The target is an HTH merR-type domain-containing protein from Actinomycetota.

Target sequence: MTAPRYVLARRPEMQLDVFARRCGLHPDMVRRLVALGLLACSRDAGGQPMFEPSALATVARIQRLRRGLGLNYAAIGLVLDLLDRIDELESASRRRRTSLWTSTS

Starting minibinder sequence: DEEEEEEEEEEERIVALPRTMSRRQLRRILRLAYRAYNRASSSIAALEEEGDESAATRRLLREFRRLRRRALRIIRRFQARLDELDEEEEED

The predicted pose of the binder on its target:
Amino acid sequence: MTAPRYVLARRPEMQLDVFARRCGLHPDMVRRLVALGLLACSRDAGGQPMFEPSALATVARIQRLRRGLGLNYAAIGLVLDLLDRIDELESASRRRRTSLWTSTS
Amino acid sequence: DEEEEEEEEEEERIVALPRTMSRRQLRRILRLAYRAYNRASSSIAALEEEGDESAATRRLLREFRRLRRRALRIIRRFQARLDELDEEEEED
Repeated sequence: MTAPRYVLARRPEMQLDVFARRCGLHPDMVRRLVALGLLACSRDAGGQPMFEPSALATVARIQRLRRGLGLNYAAIGLVLDLLDRIDELESASRRRRTSLWTSTS
Repeated sequence: DEEEEEEEEEEERIVALPRTMSRRQLRRILRLAYRAYNRASSSIAALEEEGDESAATRRLLREFRRLRRRALRIIRRFQARLDELDEEEEED
């Protein structure tokens, strides 16, 4: 039996106020992170920012960098993008190496 | 294209940001940029040692080399600013 799942009333994305509360930040700080390009958001039909649950982890990482490094948010953006891209490529390289191992047997 | 546009925007940040940072902040960014440079360099060396000529390997090498260049641009610009601050102190 393959009954379709109907759409629930709740959305997977969070409105600004809800998201800010979950992060422990003032909504104005969240808007600043978006304006600086540190945090991605979508917009609803009314143009209001909406945030996916994955953005919570992004904010947590930004806060760690700020506290641990004493950096302003603009400098965090420069470094975070670079390190994230390196992490992605290292993961891709490991995946390729695993594929080579399975092809040799 | 989108890649050239991203590089232009990043270069503007690399030029502008050091002017507003303290020596301590500059050293912290330099430490992270060197970490990125060293990680990319290690990955490039490992891929070159493998000798695999696949398209996937060539793409990874190209991307790691691009990231290594980004790290080096950050290092050079931030170090230059740190040197400027040291010179200003010597005038006193």

Every structure and every effect on binding described here is a computed prediction, not a measurement.

Trial 1 changes S to Y at position 43, in the binder's second helix, where the serine just grazes the target's E90. For binding, keep or toss?

Prediction: Toss; binding worsens. The variant cannot be placed on the target with confidence. Perhaps the ring is too large for this spot.

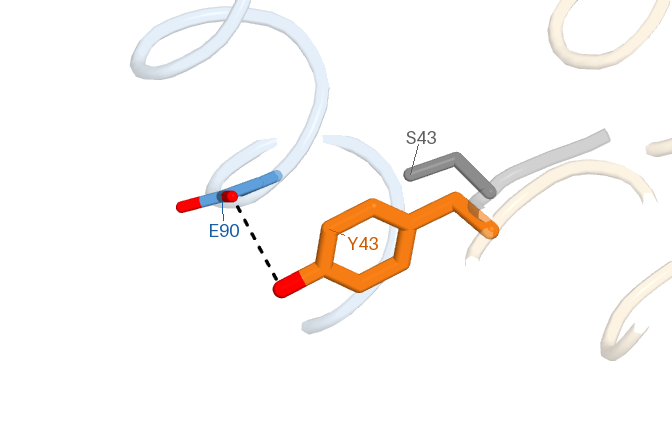
S to Y at position 43 near the target's E90, with the old side chain gray, the new one orange and target residues blue. Dashes in these pictures mark polar contacts in a single prediction; the text goes by what most predictions agree on, which may be fewer bonds.

Trial 2 changes I to Y at position 14, in the first helix, where the isoleucine rests against the target's L78. How is binding affected?

Prediction: It isn't, really. The tyrosine also meets L78, suggesting that either side chain can cover it. The working design keeps I14.

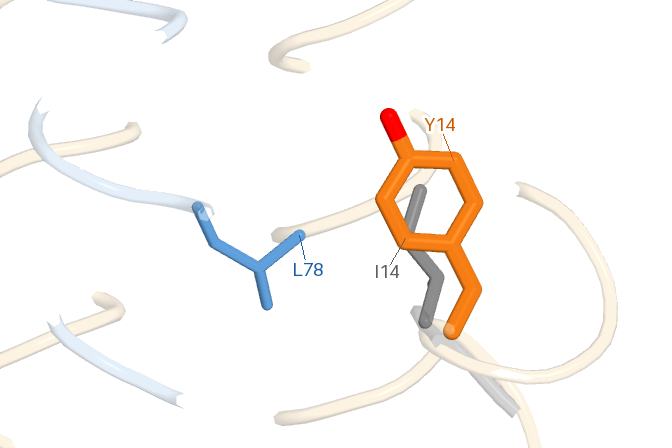
I to Y at position 14, with the target's L78.

Trial 3 changes R to G at position 28 and D to Y at position 52. In the second helix, R28 lies against the target's L69 and hydrogen-bonds to its backbone; D52, in a loop, forms a salt bridge with the target's R96. What is the expected outcome?

Prediction: Probably improved binding, and both edits enter the working design. G28 only brushes the target's L69 and L71, while Y52 leans on the target's L100. This trial alone cannot say which edit helps.

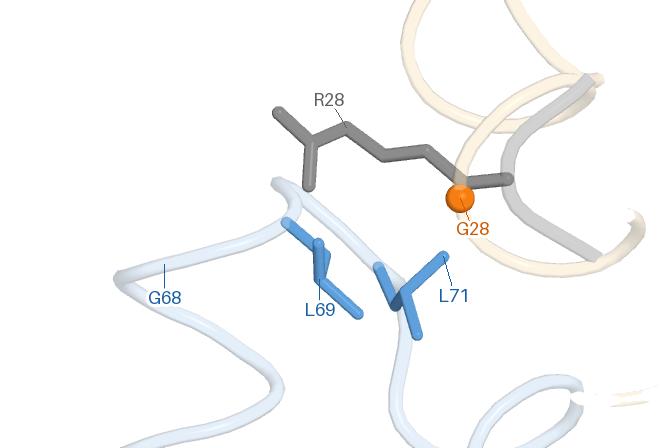
R to G at position 28, with the target's G68, L69 and L71.

Trial 4 changes I to Y at position 29 and R to I at position 70. The binder's I29 nestles among the target's L71, A75 and V79, while R70, in the third helix, pairs with the target's D81 and touches L82. Does recognition of the target improve?

Prediction: No, it worsens greatly, and no reliable complex emerges. Tyrosine may crowd a nonpolar site, and isoleucine cannot form a salt bridge, but their effects cannot be separated.

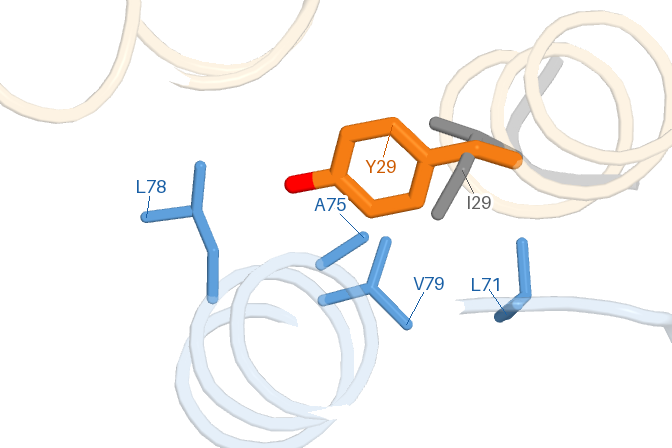
I to Y at position 29, with the target's L71, A75, L78 and V79.

Trial 5 changes E to K at position 50, in the second helix, where the glutamate forms salt bridges with the target's R96 and R97. Does the variant bind more tightly than the working design?

Prediction: No; binding is weaker. The lysine lies against R97 without a salt bridge, and the binder's Y52 loses the target's L100. A positive charge beside the arginines is the likely trouble.

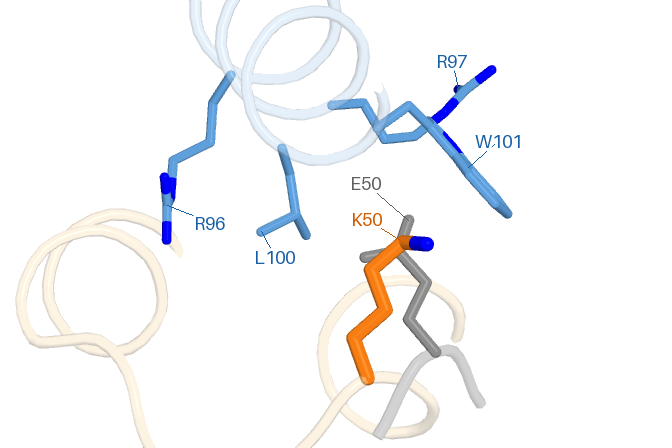
E to K at position 50, with the target's R96, R97, L100 and W101.

Trial 6 changes I to V at position 74, in the third helix, where the isoleucine touches the target's L78. What is the impact on the bound state?

Prediction: It is essentially unaltered. Valine still reaches L78, so the extra carbon seems dispensable. I74 stays.

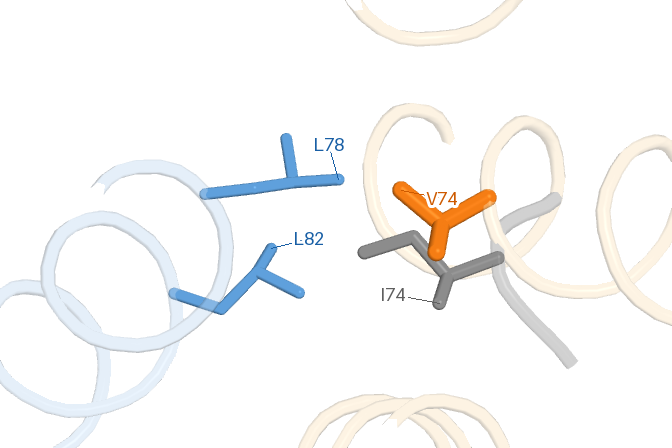
I to V at position 74, with the target's L78 and L82.

Trial 7 changes Y back to D at position 52, where the tyrosine sits against the target's L100. Keep or toss?

Prediction: Either; binding is about the same, and Y52 stays. The aspartate regains its salt bridge with the target's R96. This points to G28 as the useful edit in trial 3, though the contacts do not explain why losing the arginine helps.

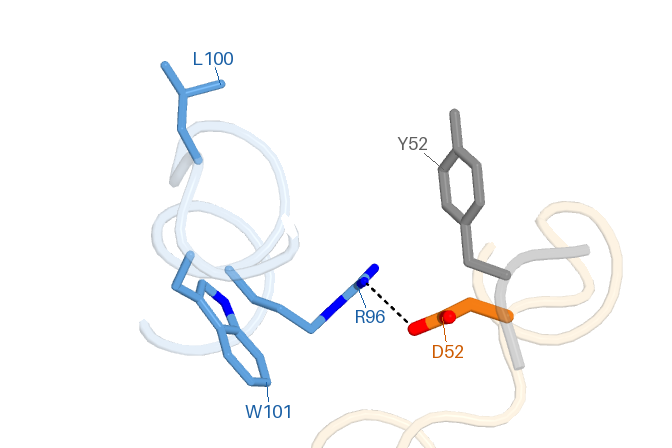
Y to D at position 52, with the target's R96, L100 and W101.

Trial 8 changes L to I at position 32, in the second helix, where the leucine contacts the target's L69 and V79. How does binding respond?

Prediction: Positively, and I32 joins the working design. It keeps V79 and trades L69 for the target's L83. Elsewhere, the binder's F64 gains the target's I86, while the binder's R70 loses its salt bridge. Isoleucine branches closer to the backbone, a shape that may fit this hydrophobic patch better.

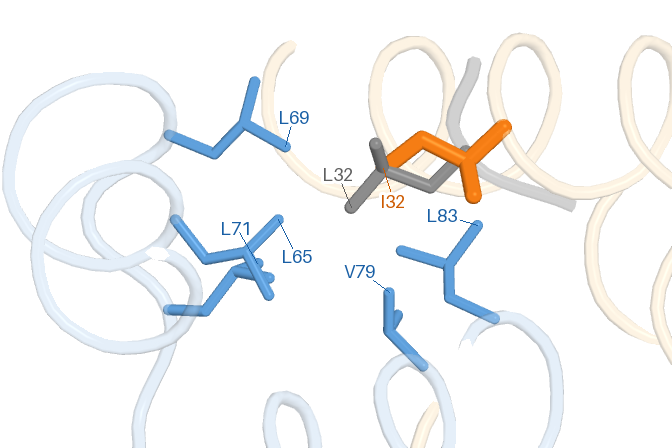
L to I at position 32, with the target's L65, L69, L71, V79 and L83.

Trial 9 changes E to L at position 50, where the glutamate still pairs with the target's R96 and R97. What outcome is expected?

Prediction: Probably unchanged binding, so E50 remains. Leucine gives up the salt bridges and settles against the target's L100, which may compensate. Taken with the lysine result, this suggests that avoiding positive charge matters more here than keeping negative charge.

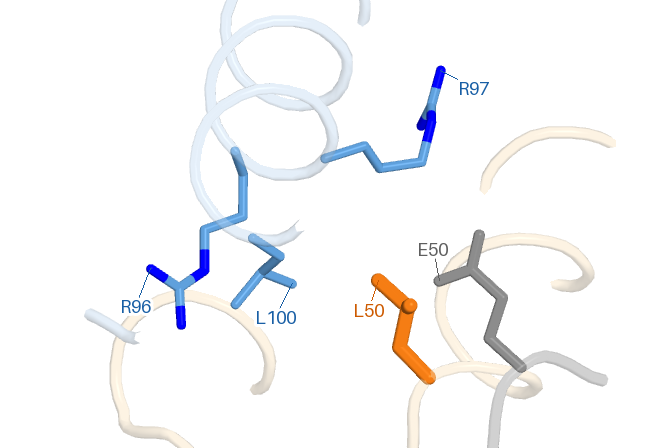
E to L at position 50, with the target's R96, R97 and L100.

Trial 10 changes F to T at position 64 and L to K at position 67, both in the third helix. F64 covers the target's I86, L89, E90 and S93, and L67 fits among the target's L82, R85, I86 and L89. Is the target recognised better?

Prediction: No, far less well. The binder shifts: T64 hydrogen-bonds to the target's R85, while K67 lies along R85 and forms a salt bridge with the target's E88. The binder's R39 loses the target's I86, D87 and E90. The new polar bonds apparently cannot replace the hydrophobic packing, though neither edit can be blamed alone.

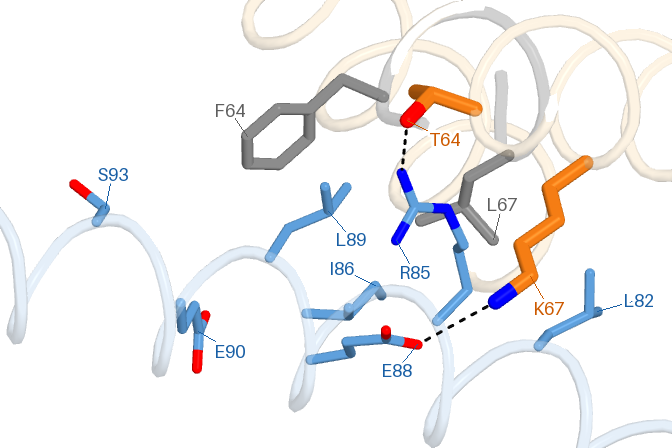
F to T at position 64 and L to K at position 67, with the target's L82, R85, I86, E88, L89, E90 and S93.

Trial 11 changes F to H at position 64, where the phenylalanine spans the target's I86, L89, E90 and S93. Is binding tighter than in the working design?

Prediction: No, it is weaker. Histidine retains only L89, and the binder's L67 slips off the target's L82. A polar ring probably suits this largely nonpolar surface less well.

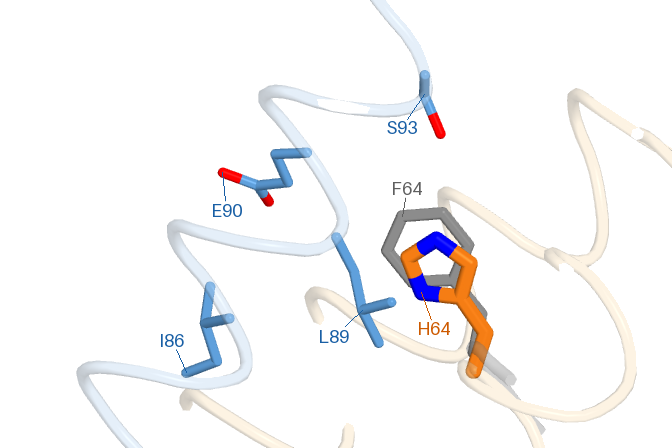
F to H at position 64, with the target's I86, L89, E90 and S93.

Trial 12 changes Y to D at position 52 again, now with I32 present. The tyrosine still rests on the target's L100. What happens to the bound state?

Prediction: It is much the same, and Y52 is retained. This time the aspartate finds no lasting partner on the target, so this loop position seems to contribute little.

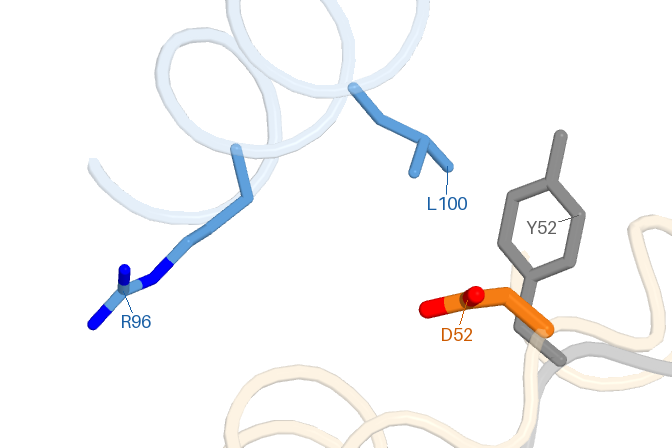
Y to D at position 52, with the target's R96 and L100.

Trial 13 changes A to P at position 71, within the third helix, where the alanine lightly touches the target's L82. Is this one to keep or toss?

Prediction: Toss; binding worsens sharply, with no dependable placement on the target. Proline cannot donate a backbone hydrogen bond and probably distorts the helix carrying the binder's F64 and L67.

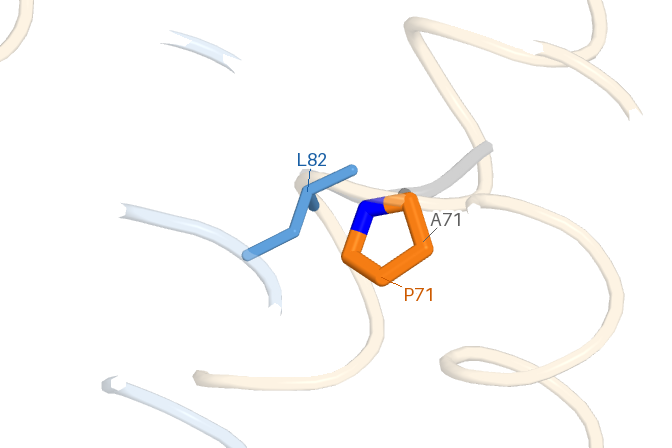
A to P at position 71, with the target's L82.

Trial 14 changes R to K at position 70, where the arginine now lies against the target's D81 and hydrogen-bonds to its backbone. How is binding affected?

Prediction: Hardly at all, and R70 stays. Lysine only skims the target's L78, D81 and L82, so the arginine's hydrogen bond appears nonessential.

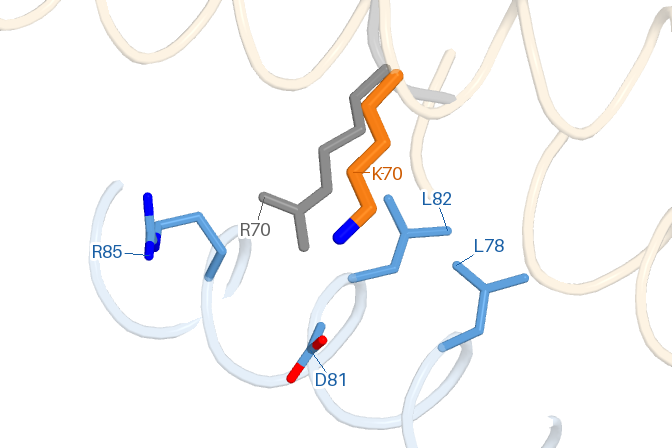
R to K at position 70, with the target's L78, D81, L82 and R85.

Trial 15 changes L to I at position 47 and F to L at position 64. In the second helix, L47 grazes the target's S93 and R96; F64 covers the target's I86, L89, E90 and S93. What is the expected outcome?

Prediction: Probably unchanged binding, and neither edit is adopted. I47 rests against R96, and L64 keeps only L89. Histidine kept that same contact yet fared worse, suggesting that nonpolar character matters more than a ring, although I47 could be masking a loss.

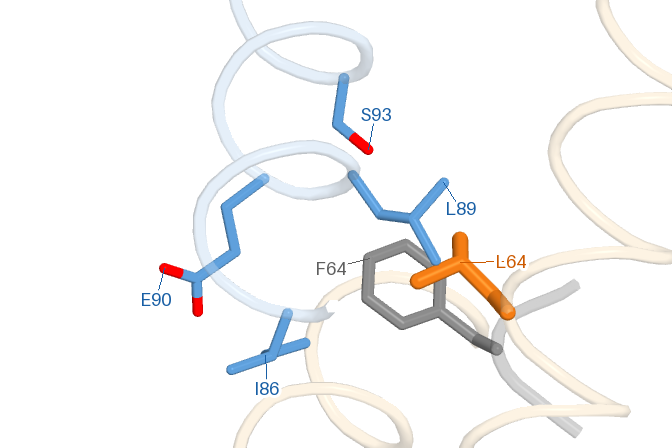
F to L at position 64, with the target's I86, L89, E90 and S93.

Trial 16 changes A to F at position 33, in the second helix, where the alanine scarcely reaches the target's L82. Does this improve recognition of the target?

Prediction: Yes, recognition improves, and F33 enters the working design. The ring meets the target's L78, V79 and L82, probably filling hydrophobic space that alanine left empty. The binder's A71 also closes against L82, and its R70 regains the salt bridge with the target's D81 as its R13 loses one.

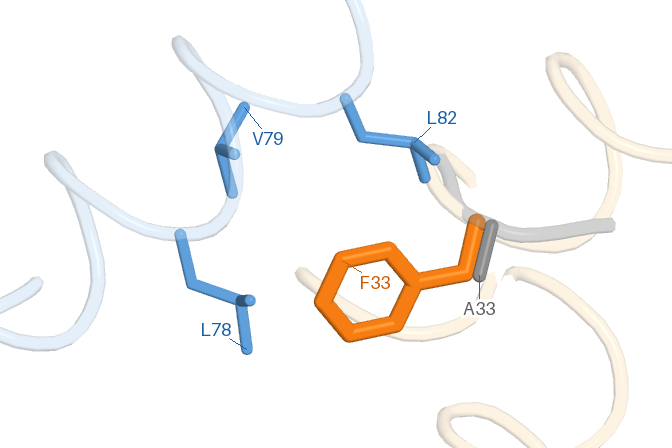
A to F at position 33, with the target's L78, V79 and L82.

Trial 17 changes S to W at position 54 and L to Q at position 67. The loop residue S54 has no regular contact with the target, whereas L67 sits among the target's L82, R85, I86 and L89. Does the variant bind more tightly?

Prediction: No; binding is much weaker, and no trustworthy arrangement is found. A polar group at position 67 is a plausible cause, as in trial 10, but the tryptophan may also contribute.

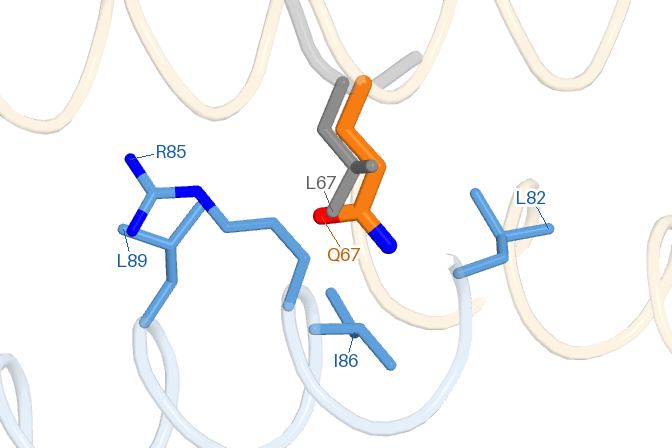
L to Q at position 67, with the variant laid onto the earlier design's pose beside the target's L82, R85, I86 and L89.

Trial 18 changes A to L at position 40, in the second helix, where the alanine brushes the target's I86. How does the bound state fare?

Prediction: It is essentially unaltered, so A40 stays. Leucine makes fuller contact with I86, but the binder's F64 loses it, and the changes may cancel.

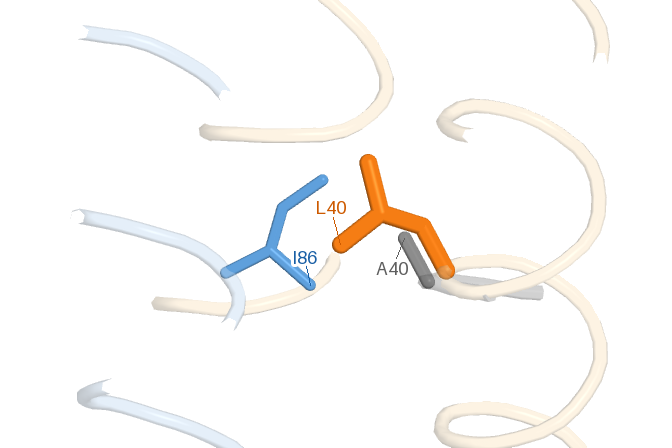
A to L at position 40, with the target's I86.

Trial 19 changes L to V at position 17 and F to Y at position 78. In the first helix, L17 covers the target's A74, A75 and L78; in the third, the binder's F78 touches the target's L78. For binding, keep or toss?

Prediction: Toss; binding worsens greatly. V17 makes no consistent contact, Y78 only grazes the target's L71 and A75, and the binder's I29 loses the target's V79. The shorter side chain, the added hydroxyl or both may unsettle this hydrophobic cluster.

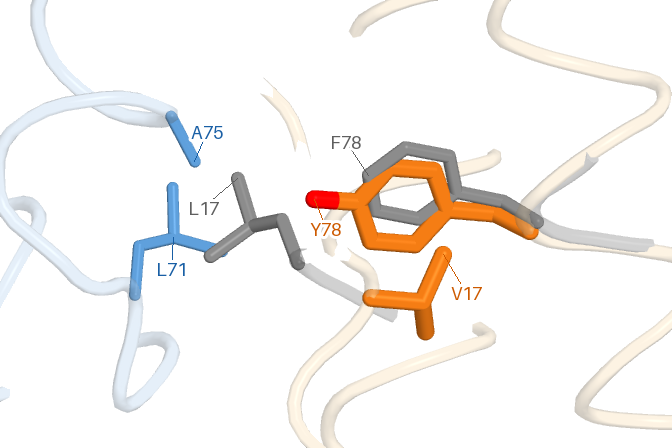
L to V at position 17 and F to Y at position 78, with the old binder laid onto the new pose beside the target's L71 and A75.

The best design overall comes from trial 16 and carries G28, I32, F33 and Y52. Its interface is confidently modelled, and it is predicted to bind far better than the starting design.

Final sequence: DEEEEEEEEEEERIVALPRTMSRRQLRGILRIFYRAYNRASSSIAALEEEGYESAATRRLLREFRRLRRRALRIIRRFQARLDELDEEEEED

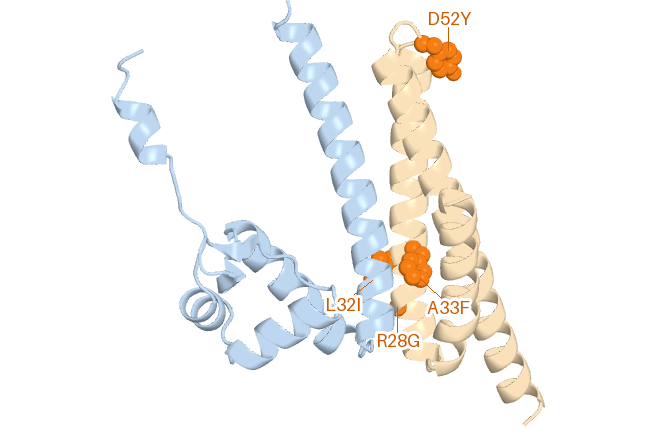
The final complex, with the target pale blue, the binder pale orange and side chains that differ from the start shown as orange spheres.

The predictions favor a binder that covers the target's hydrophobic strip of L78, V79, L82, L83, I86 and L89. On the binder, that means isoleucine at 32, phenylalanine at 33 and a sizeable nonpolar residue at 64, with glycine preferred over arginine at 28. The binder's L17, I29, L67 and F78 also line the interface and seem worth preserving, although each was changed only alongside another edit.

Around this core, the binder's R39 pairs with the target's D87 and E90, and its E50 with the target's R97. Binder positions 14, 40, 52, 70 and 74 tolerate the single edits tried, as position 50 does leucine. The predictions argue against positive charge at 50, tyrosine at 43, proline at 71, and polar side chains at 64 and probably 67.